Interviewer: The target is a glutamine amidotransferase domain-containing protein from Pseudomonas.

Target sequence: MKKIACIQHLAEEGPGALADWALGRDVAIELFRGDLGQLPTHEDYDAYVLLGGPFNVVGADCPPWLEQEKVWLGNLLRKAKPVLGICLGGQLLADRLGAQVAPIDHPEGGWCEVELIGDGEDGGQNMQVLQWHERGFALPAGARHLARGSDWENQAYSVGDGMIGLQFHPEWTPQIVKALNHRFTAESPLPMPSPSDEARYARMHQWFFGLLDRWSASWSK

Starting nanobody, numbered sequentially along the chain: DVQLVESGGGLVQAGGSLRLSCAASGFTYSDYEDYWGRQAPGKGREWVSGIRSGVDWTYYADSVKGRFTISRDNAKNTLYLQMNNLKPEDTALYYCARFVITPFYRVYWGQGTQVTVSS

The two are predicted to dock like this:
Amino acid sequence: MKKIACIQHLAEEGPGALADWALGRDVAIELFRGDLGQLPTHEDYDAYVLLGGPFNVVGADCPPWLEQEKVWLGNLLRKAKPVLGICLGGQLLADRLGAQVAPIDHPEGGWCEVELIGDGEDGGQNMQVLQWHERGFALPAGARHLARGSDWENQAYSVGDGMIGLQFHPEWTPQIVKALNHRFTAESPLPMPSPSDEARYARMHQWFFGLLDRWSASWSK
Amino acid sequence: DVQLVESGGGLVQAGGSLRLSCAASGFTYSDYEDYWGRQAPGKGREWVSGIRSGVDWTYYADSVKGRFTISRDNAKNTLYLQMNNLKPEDTALYYCARFVITPFYRVYWGQGTQVTVSS
Repeated sequence: MKKIACIQHLAEEGPGALADWALGRDVAIELFRGDLGQLPTHEDYDAYVLLGGPFNVVGADCPPWLEQEKVWLGNLLRKAKPVLGICLGGQLLADRLGAQVAPIDHPEGGWCEVELIGDGEDGGQNMQVLQWHERGFALPAGARHLARGSDWENQAYSVGDGMIGLQFHPEWTPQIVKALNHRFTAESPLPMPSPSDEARYARMHQWFFGLLDRWSASWSK
Repeated sequence: DVQLVESGGGLVQAGGSLRLSCAASGFTYSDYEDYWGRQAPGKGREWVSGIRSGVDWTYYADSVKGRFTISRDNAKNTLYLQMNNLKPEDTALYYCARFVITPFYRVYWGQGTQVTVSS
């Protein structure tokens, strides 16, 4: 059975659709609350997922527990472990790969459109995704640019077969969005889920499952 | 008009004790992490201790474990650092910081209070 260590940074931002995918593929997930200082104490995992959270990865605003996570991540990358980063996690991965993470001119929130790039049947297609960020990453050296958007160009990247960073939230489910709206109230830019959103969630999750299938195929290398 | 104001610094002999305070005002959010940091002359900044609102979580740097204790008085909205068995290497500007957990994360800094430990 394949096994993922998943680093969660906020109670409301759990694995979401990643857990649905894992259950359907007989993949185990072990959760760690990185924001409470919990990180894996061993490396007996096939891959690592870094989830989102409302934190800054660089500068004086980076909290101490995230600085510790940066050190831990650097060790994983030195050992070429597979890593998928989502939002905060995508920025954290980019930072550790030497790419700049900085504020963007037009923060993104809610449903936004991205253009999928590169090889595969999705190339050239547009997709609606959930966003919530005010910082973005430059592409790491040697990265493939996997998705772009009009307000922020670097929406997804990969480095080699095992390292993937996403700025948007393909793992978010209606349940997660409801929890985030409840937690952050009027400050949340996320529309309350409705039946009219079902197709957008389904398309985004379908894309995410395809990405995860391709990414997990590389873990045996 | 949010504000963090430190007090309680001063000159103390090695082996002595001090209690630092950080009064917070103007904050409307209830989800935050409070930290004490310090910076010695010519050195980088170091996080000393932290405490989170709403949960039983604290953080201590290895250099201060067993000697320093962080606490908070919610009624007074005041953060404390009890420093015992002080050493000359504890000499630094001590400051508090509040990391407010909001959608776009905000960090607020105090101006600091000087602690000088003489041998």

Designer: All structures and binding outcomes here are computed and would need confirming by experiment.

Interviewer: How does Y105R compare with the starting design?

Designer: It is expected to bind about as well. In the binder's CDR3, Tyr105 rests against the target's Pro54, Phe55 and Asn56. Arginine loses the Asn56 contact but hydrogen-bonds to the Pro54 backbone, apparently an even trade. The start remains the working design.

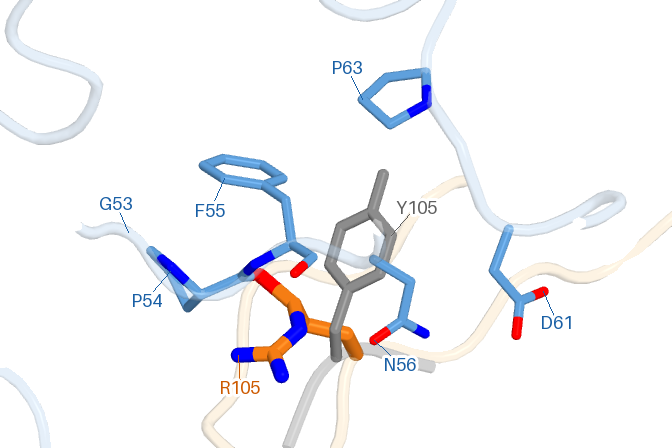
Y105R near target Pro54, Phe55 and Asn56, with the old side chain gray, the new one orange and target residues blue. These views use one predicted model apiece and draw its polar contacts as dashes; the discussion ignores those that don't recur across predictions.

Interviewer: Which way does E33I shift affinity?

Designer: Likely downward. Glu33 in CDR1 hydrogen-bonds to the target's Trp65, which isoleucine only grazes. Binder Ile101 gains contact with target Phe55, but that seems not to repay the lost bond.

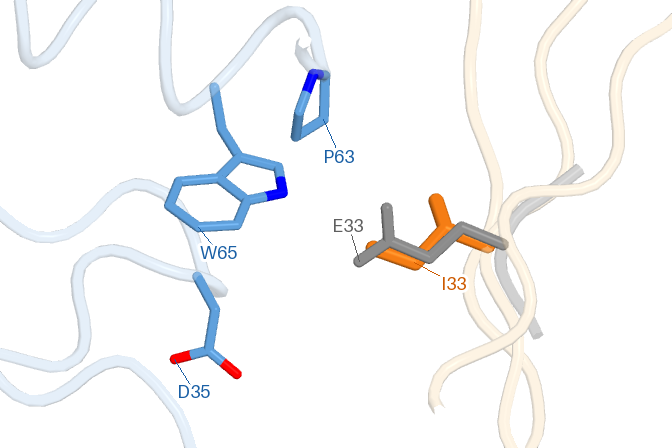
E33I beside target Asp35, Pro63 and Trp65.

Interviewer: Do R52S and I101T together reinforce the interaction?

Designer: No, they likely weaken it greatly. Arg52 in CDR2 forms a salt bridge with target Asp35 and bonds to its backbone, while Ile101 in CDR3 brushes target residues including Phe55 and Phe184. The mutant cannot be placed reliably on the target, so losing the salt bridge is only a possible cause.

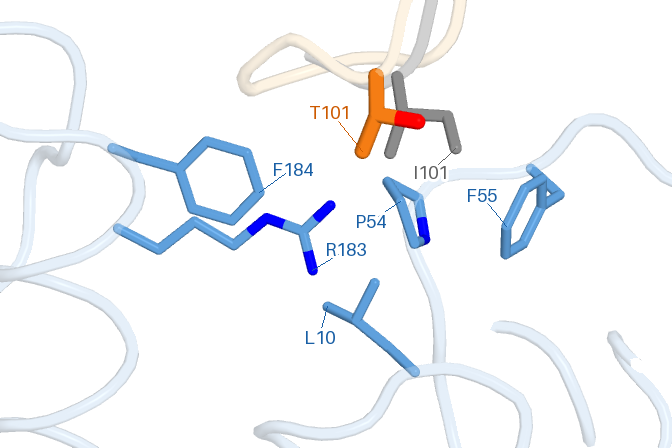
I101T among target Leu10, Pro54, Phe55, Arg183 and Phe184.

Interviewer: What is your call on W57Y with T102G: keep, cut or indifferent?

Designer: Keep; predicted binding improves, and this becomes the working design. Tyr57 in CDR2 lies against target Leu36, as tryptophan does, and CDR3 position 102 still only skims target Pro54 and Phe184. Nearby, binder Ile101 settles against target Phe55, and binder Tyr105 gains a backbone-to-backbone hydrogen bond with Pro54. Glycine may let the loop sit better, but either edit could be responsible.

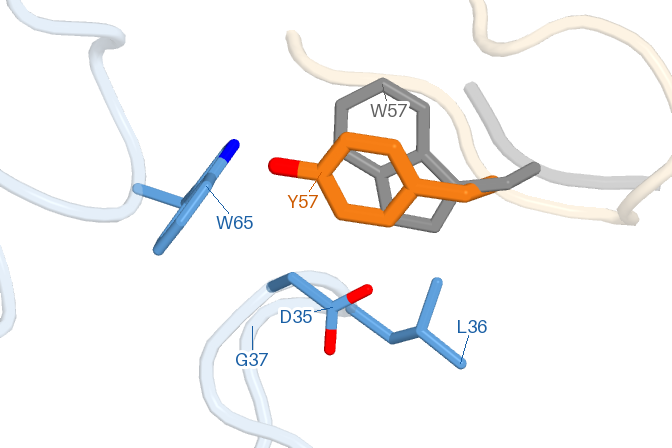
W57Y beside target Asp35, Leu36, Gly37 and Trp65.

Interviewer: Does Y105N build on the working design or undermine it?

Designer: It is predicted to keep pace, so tyrosine stays. Asparagine gives up packing against target Pro54 and Pro63, retains the Phe55 contact and the Pro54 backbone bond, and adds a hydrogen bond to the target's Asp61 backbone. Again, a polar contact seems to compensate for the ring.

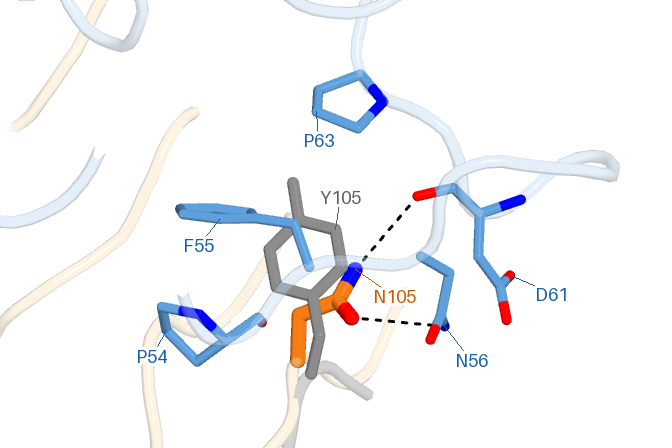
Y105N near target Pro54, Phe55, Asp61 and Pro63.

Interviewer: How does R52Y change affinity?

Designer: It probably lowers it. Tyrosine touches target Leu36 and hydrogen-bonds to the target's Asp35 backbone, but it has no charge to sustain the Asp35 salt bridge. That loss may explain the drop, along with CDR3 losing its bond to target Pro54 and its packing against Phe184.

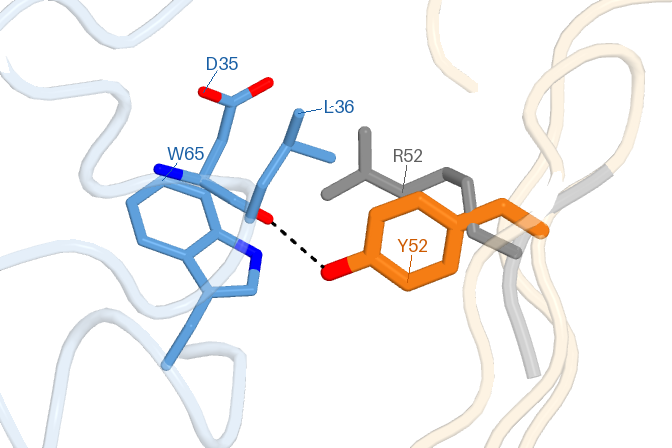
R52Y beside target Asp35, Leu36 and Trp65.

Interviewer: How does E33L compare with the working design?

Designer: It probably underperforms by a wide margin. Leucine only skims target Phe55 and Trp65, and the hydrogen bond to Trp65 disappears. Binder Tyr105 also trades its bond to target Pro54 for contacts with Asp61. Together with E33I, this suggests that the tryptophan needs a hydrogen-bond acceptor more than a greasy neighbor.

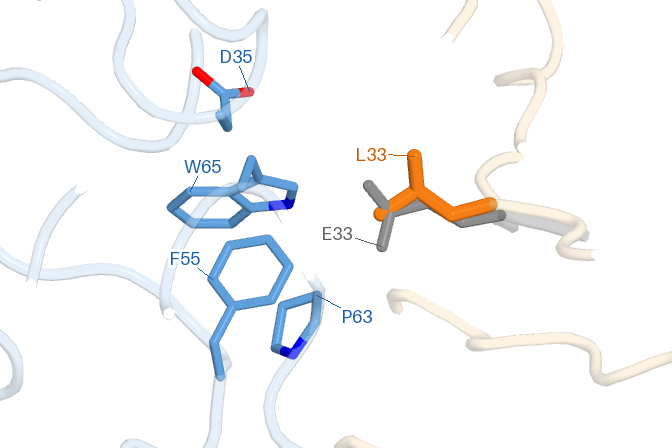
E33L near target Asp35, Phe55, Pro63 and Trp65.

Interviewer: In which direction do R106K and V107T move affinity?

Designer: Likely upward, and both join the working design. In CDR3, Arg106 has a salt bridge with target Glu134, whereas lysine finds no lasting partner. Thr107 sits against target Asp61, as valine does. A hydroxyl may suit that acidic neighbor, but these contacts don't clearly explain the gain or separate the edits.

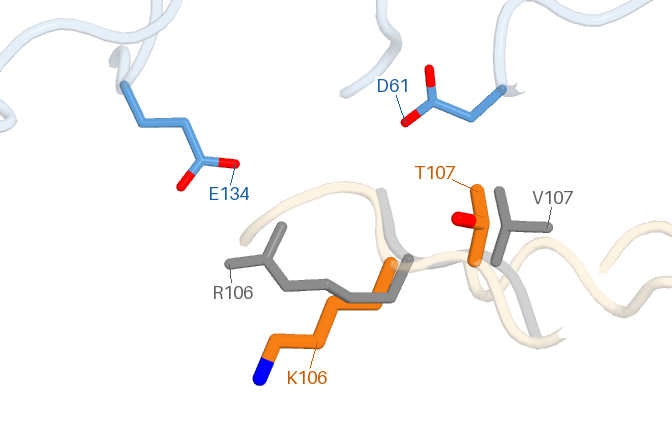
V107T and R106K with target Asp61 and Glu134.

Interviewer: Is Y35V likely to reinforce the interaction?

Designer: No, it likely weakens it. Either side chain at this CDR1 position meets Pro64 on a target helix, and the mutant even gains packing elsewhere. My inference is that a broad aromatic face covers proline better than a short, branched side chain.

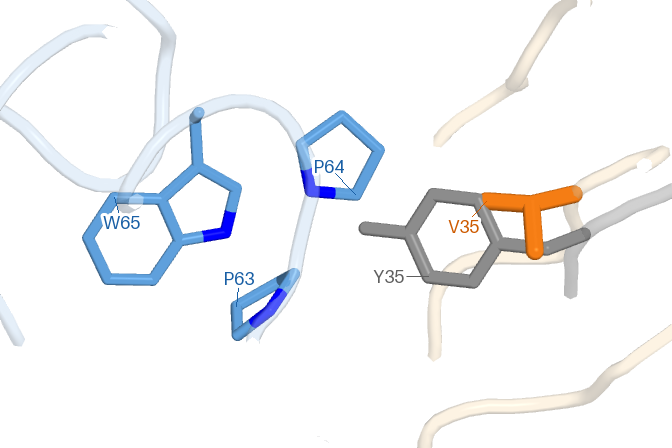
Y35V beside target Pro63, Pro64 and Trp65.

Interviewer: Keep, cut or indifferent on Y57Q with I101F?

Designer: Cut; predicted binding worsens sharply. The binder's Gln57 still touches target Leu36 and adds a hydrogen bond to its backbone, while Phe101 keeps isoleucine's contact with target Phe55. The contacts leave the drop unexplained, though losing a ring at 57 or adding bulk at 101 could matter.

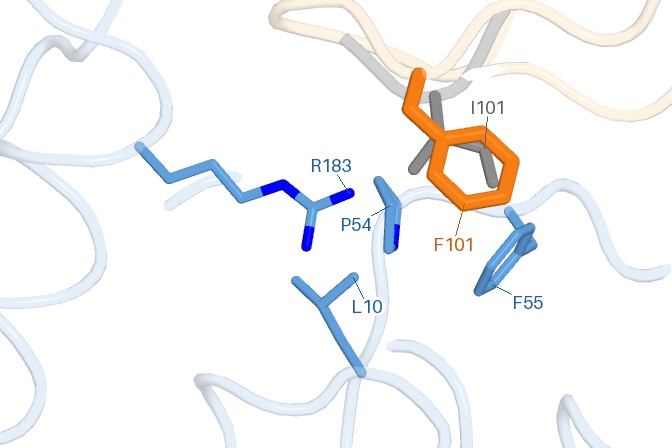
I101F among target Leu10, Pro54, Phe55 and Arg183.

Interviewer: Do Y57M and P103V build on the working design or undermine it?

Designer: They are predicted to undermine it badly. Methionine keeps the contact with target Leu36, and Val103 in CDR3 adds target Trp132 to proline's partners, Phe184 and Glu187. However, binder Thr107 and Trp109 lose their packing against target Asp61 and Ala60. Proline's rigidity may hold the loop in shape, although the edit at 57 could also be the cause.

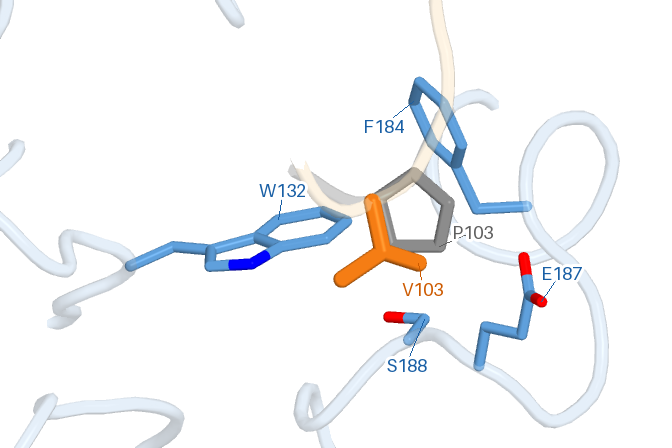
P103V near target Trp132, Phe184 and Glu187.

Interviewer: What do R52H and Y59N do to affinity?

Designer: They probably lower it greatly. In CDR2, Arg52 pairs with target Asp35 and Tyr59 leans on target Pro64. The mutant has no dependable modelled placement, so its contacts are unknown. Removing a positive charge and an aromatic contact together plausibly costs two supports.

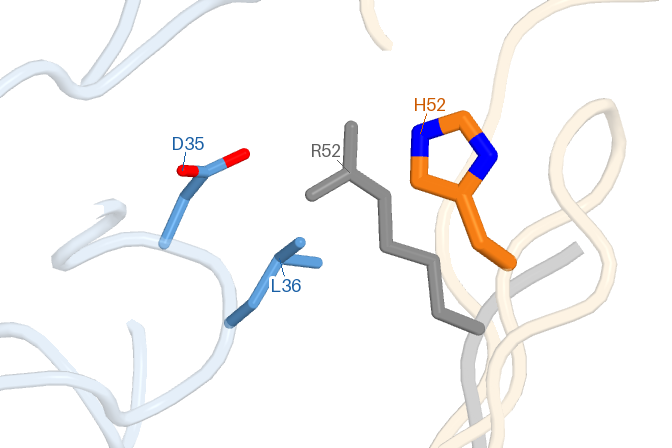
R52H beside target Asp35 and Leu36.

Interviewer: How do you rate D31Q with V55L against the working design?

Designer: This mutant is predicted to underperform it. Asp31 in CDR1 forms a salt bridge with Arg183 on a target helix, which glutamine reduces to a hydrogen bond. In CDR2, Val55 grazes target Leu36, while leucine makes no consistent contact. The lost charge pair is a plausible cause, though it isn't isolated.

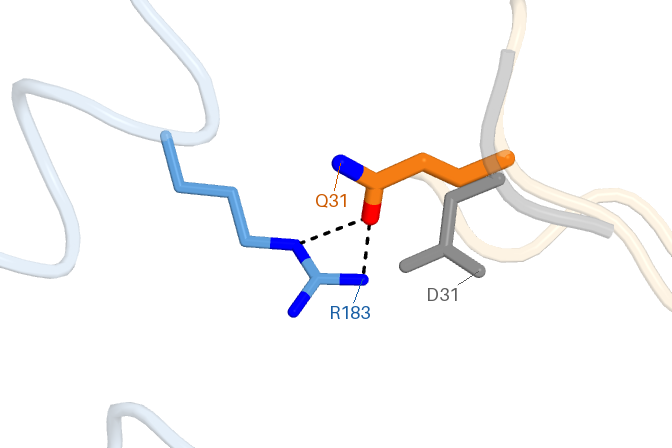
D31Q beside target Arg183.

Interviewer: Which way does F99G shift affinity?

Designer: Likely upward, so it enters the working design. Phe99 in CDR3 presses against target Asp61 and Pro63, and glycine gives up both contacts. Elsewhere, binder Asp31 gains packing against target Arg183, and binder Tyr57 against target Gly37. Binder Tyr105 loses packing against target Pro54 but gains a backbone hydrogen bond with Asn56. Removing the ring may let the surrounding surfaces fit better.

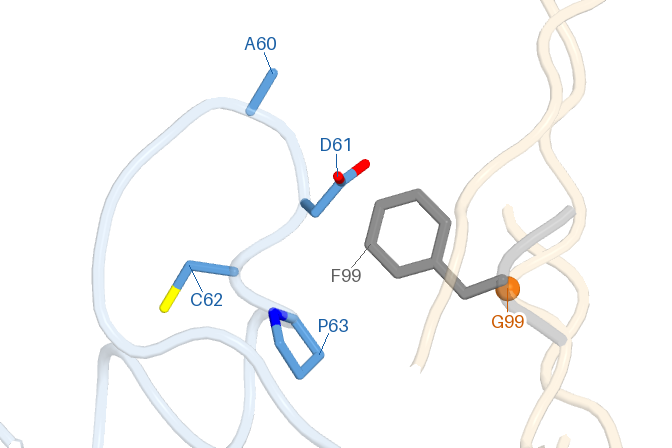
F99G near target Ala60, Asp61, Cys62 and Pro63.

Interviewer: Do S30D and G102T reinforce the interaction?

Designer: No, they likely leave it as is, and neither is kept. CDR1 position 30 has no stable target partner either way, and position 102 still just brushes target Pro54 and Phe184. Restoring threonine at no apparent cost hints that W57Y matters more in the earlier pair, though the surrounding sequence now differs.

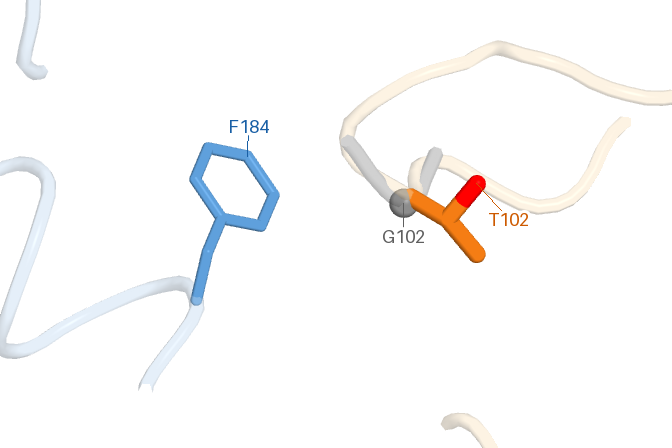
G102T beside target Phe184.

Interviewer: And Y29S: keep, cut or indifferent?

Designer: Indifferent; predicted binding is flat, so tyrosine stays. Tyr29 in CDR1 hydrogen-bonds to target Glu187, while serine makes no lasting contact. That bond seems to add little, perhaps because water can replace it.

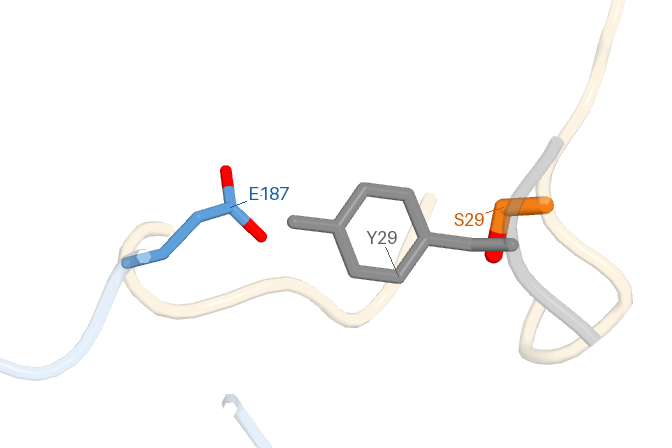
Y29S beside target Glu187.

Interviewer: Which design comes out best overall?

Designer: The one carrying W57Y, F99G, T102G, R106K and V107T. It is predicted to bind far better than the start, and its confidently modelled interface includes a hydrogen bond from binder Thr107 to target Asp61.

Its sequence is: DVQLVESGGGLVQAGGSLRLSCAASGFTYSDYEDYWGRQAPGKGREWVSGIRSGVDYTYYADSVKGRFTISRDNAKNTLYLQMNNLKPEDTALYYCARGVIGPFYKTYWGQGTQVTVSS

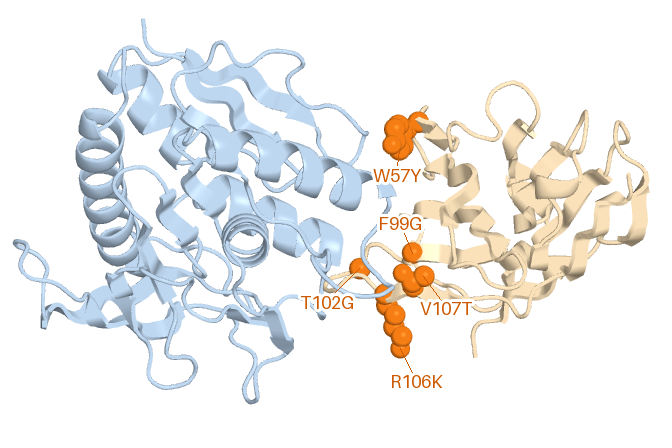
The final complex, with the target pale blue, the binder pale orange and side chains that differ from the start as orange spheres.

Interviewer: What does this target want from a binder?

Designer: The predictions favor matched polar partners: arginine at binder position 52 for target Asp35, glutamate at 33 for target Trp65 and, less certainly, aspartate at 31 for target Arg183. They also favor aromatic cover, with binder Tyr35 on target Pro64, alongside binder Trp47 and Tyr59, and probably tyrosine at 57 against target Leu36.

In the best model, the binder's Ile101 and Tyr105 meet target Phe55, its Pro103 and Phe104 meet target Trp132, and its Thr107 and Trp109 meet target Asp61 and Ala60. Glycine is favored over phenylalanine at binder position 99, while positions 29 and 105 tolerate the polar replacements tried.

The predictions argue against aliphatic residues at 33, giving up arginine at 52, or shrinking 35 to valine. Paired edits also suggest caution about removing the ring at 57, enlarging 101 or replacing the proline at 103.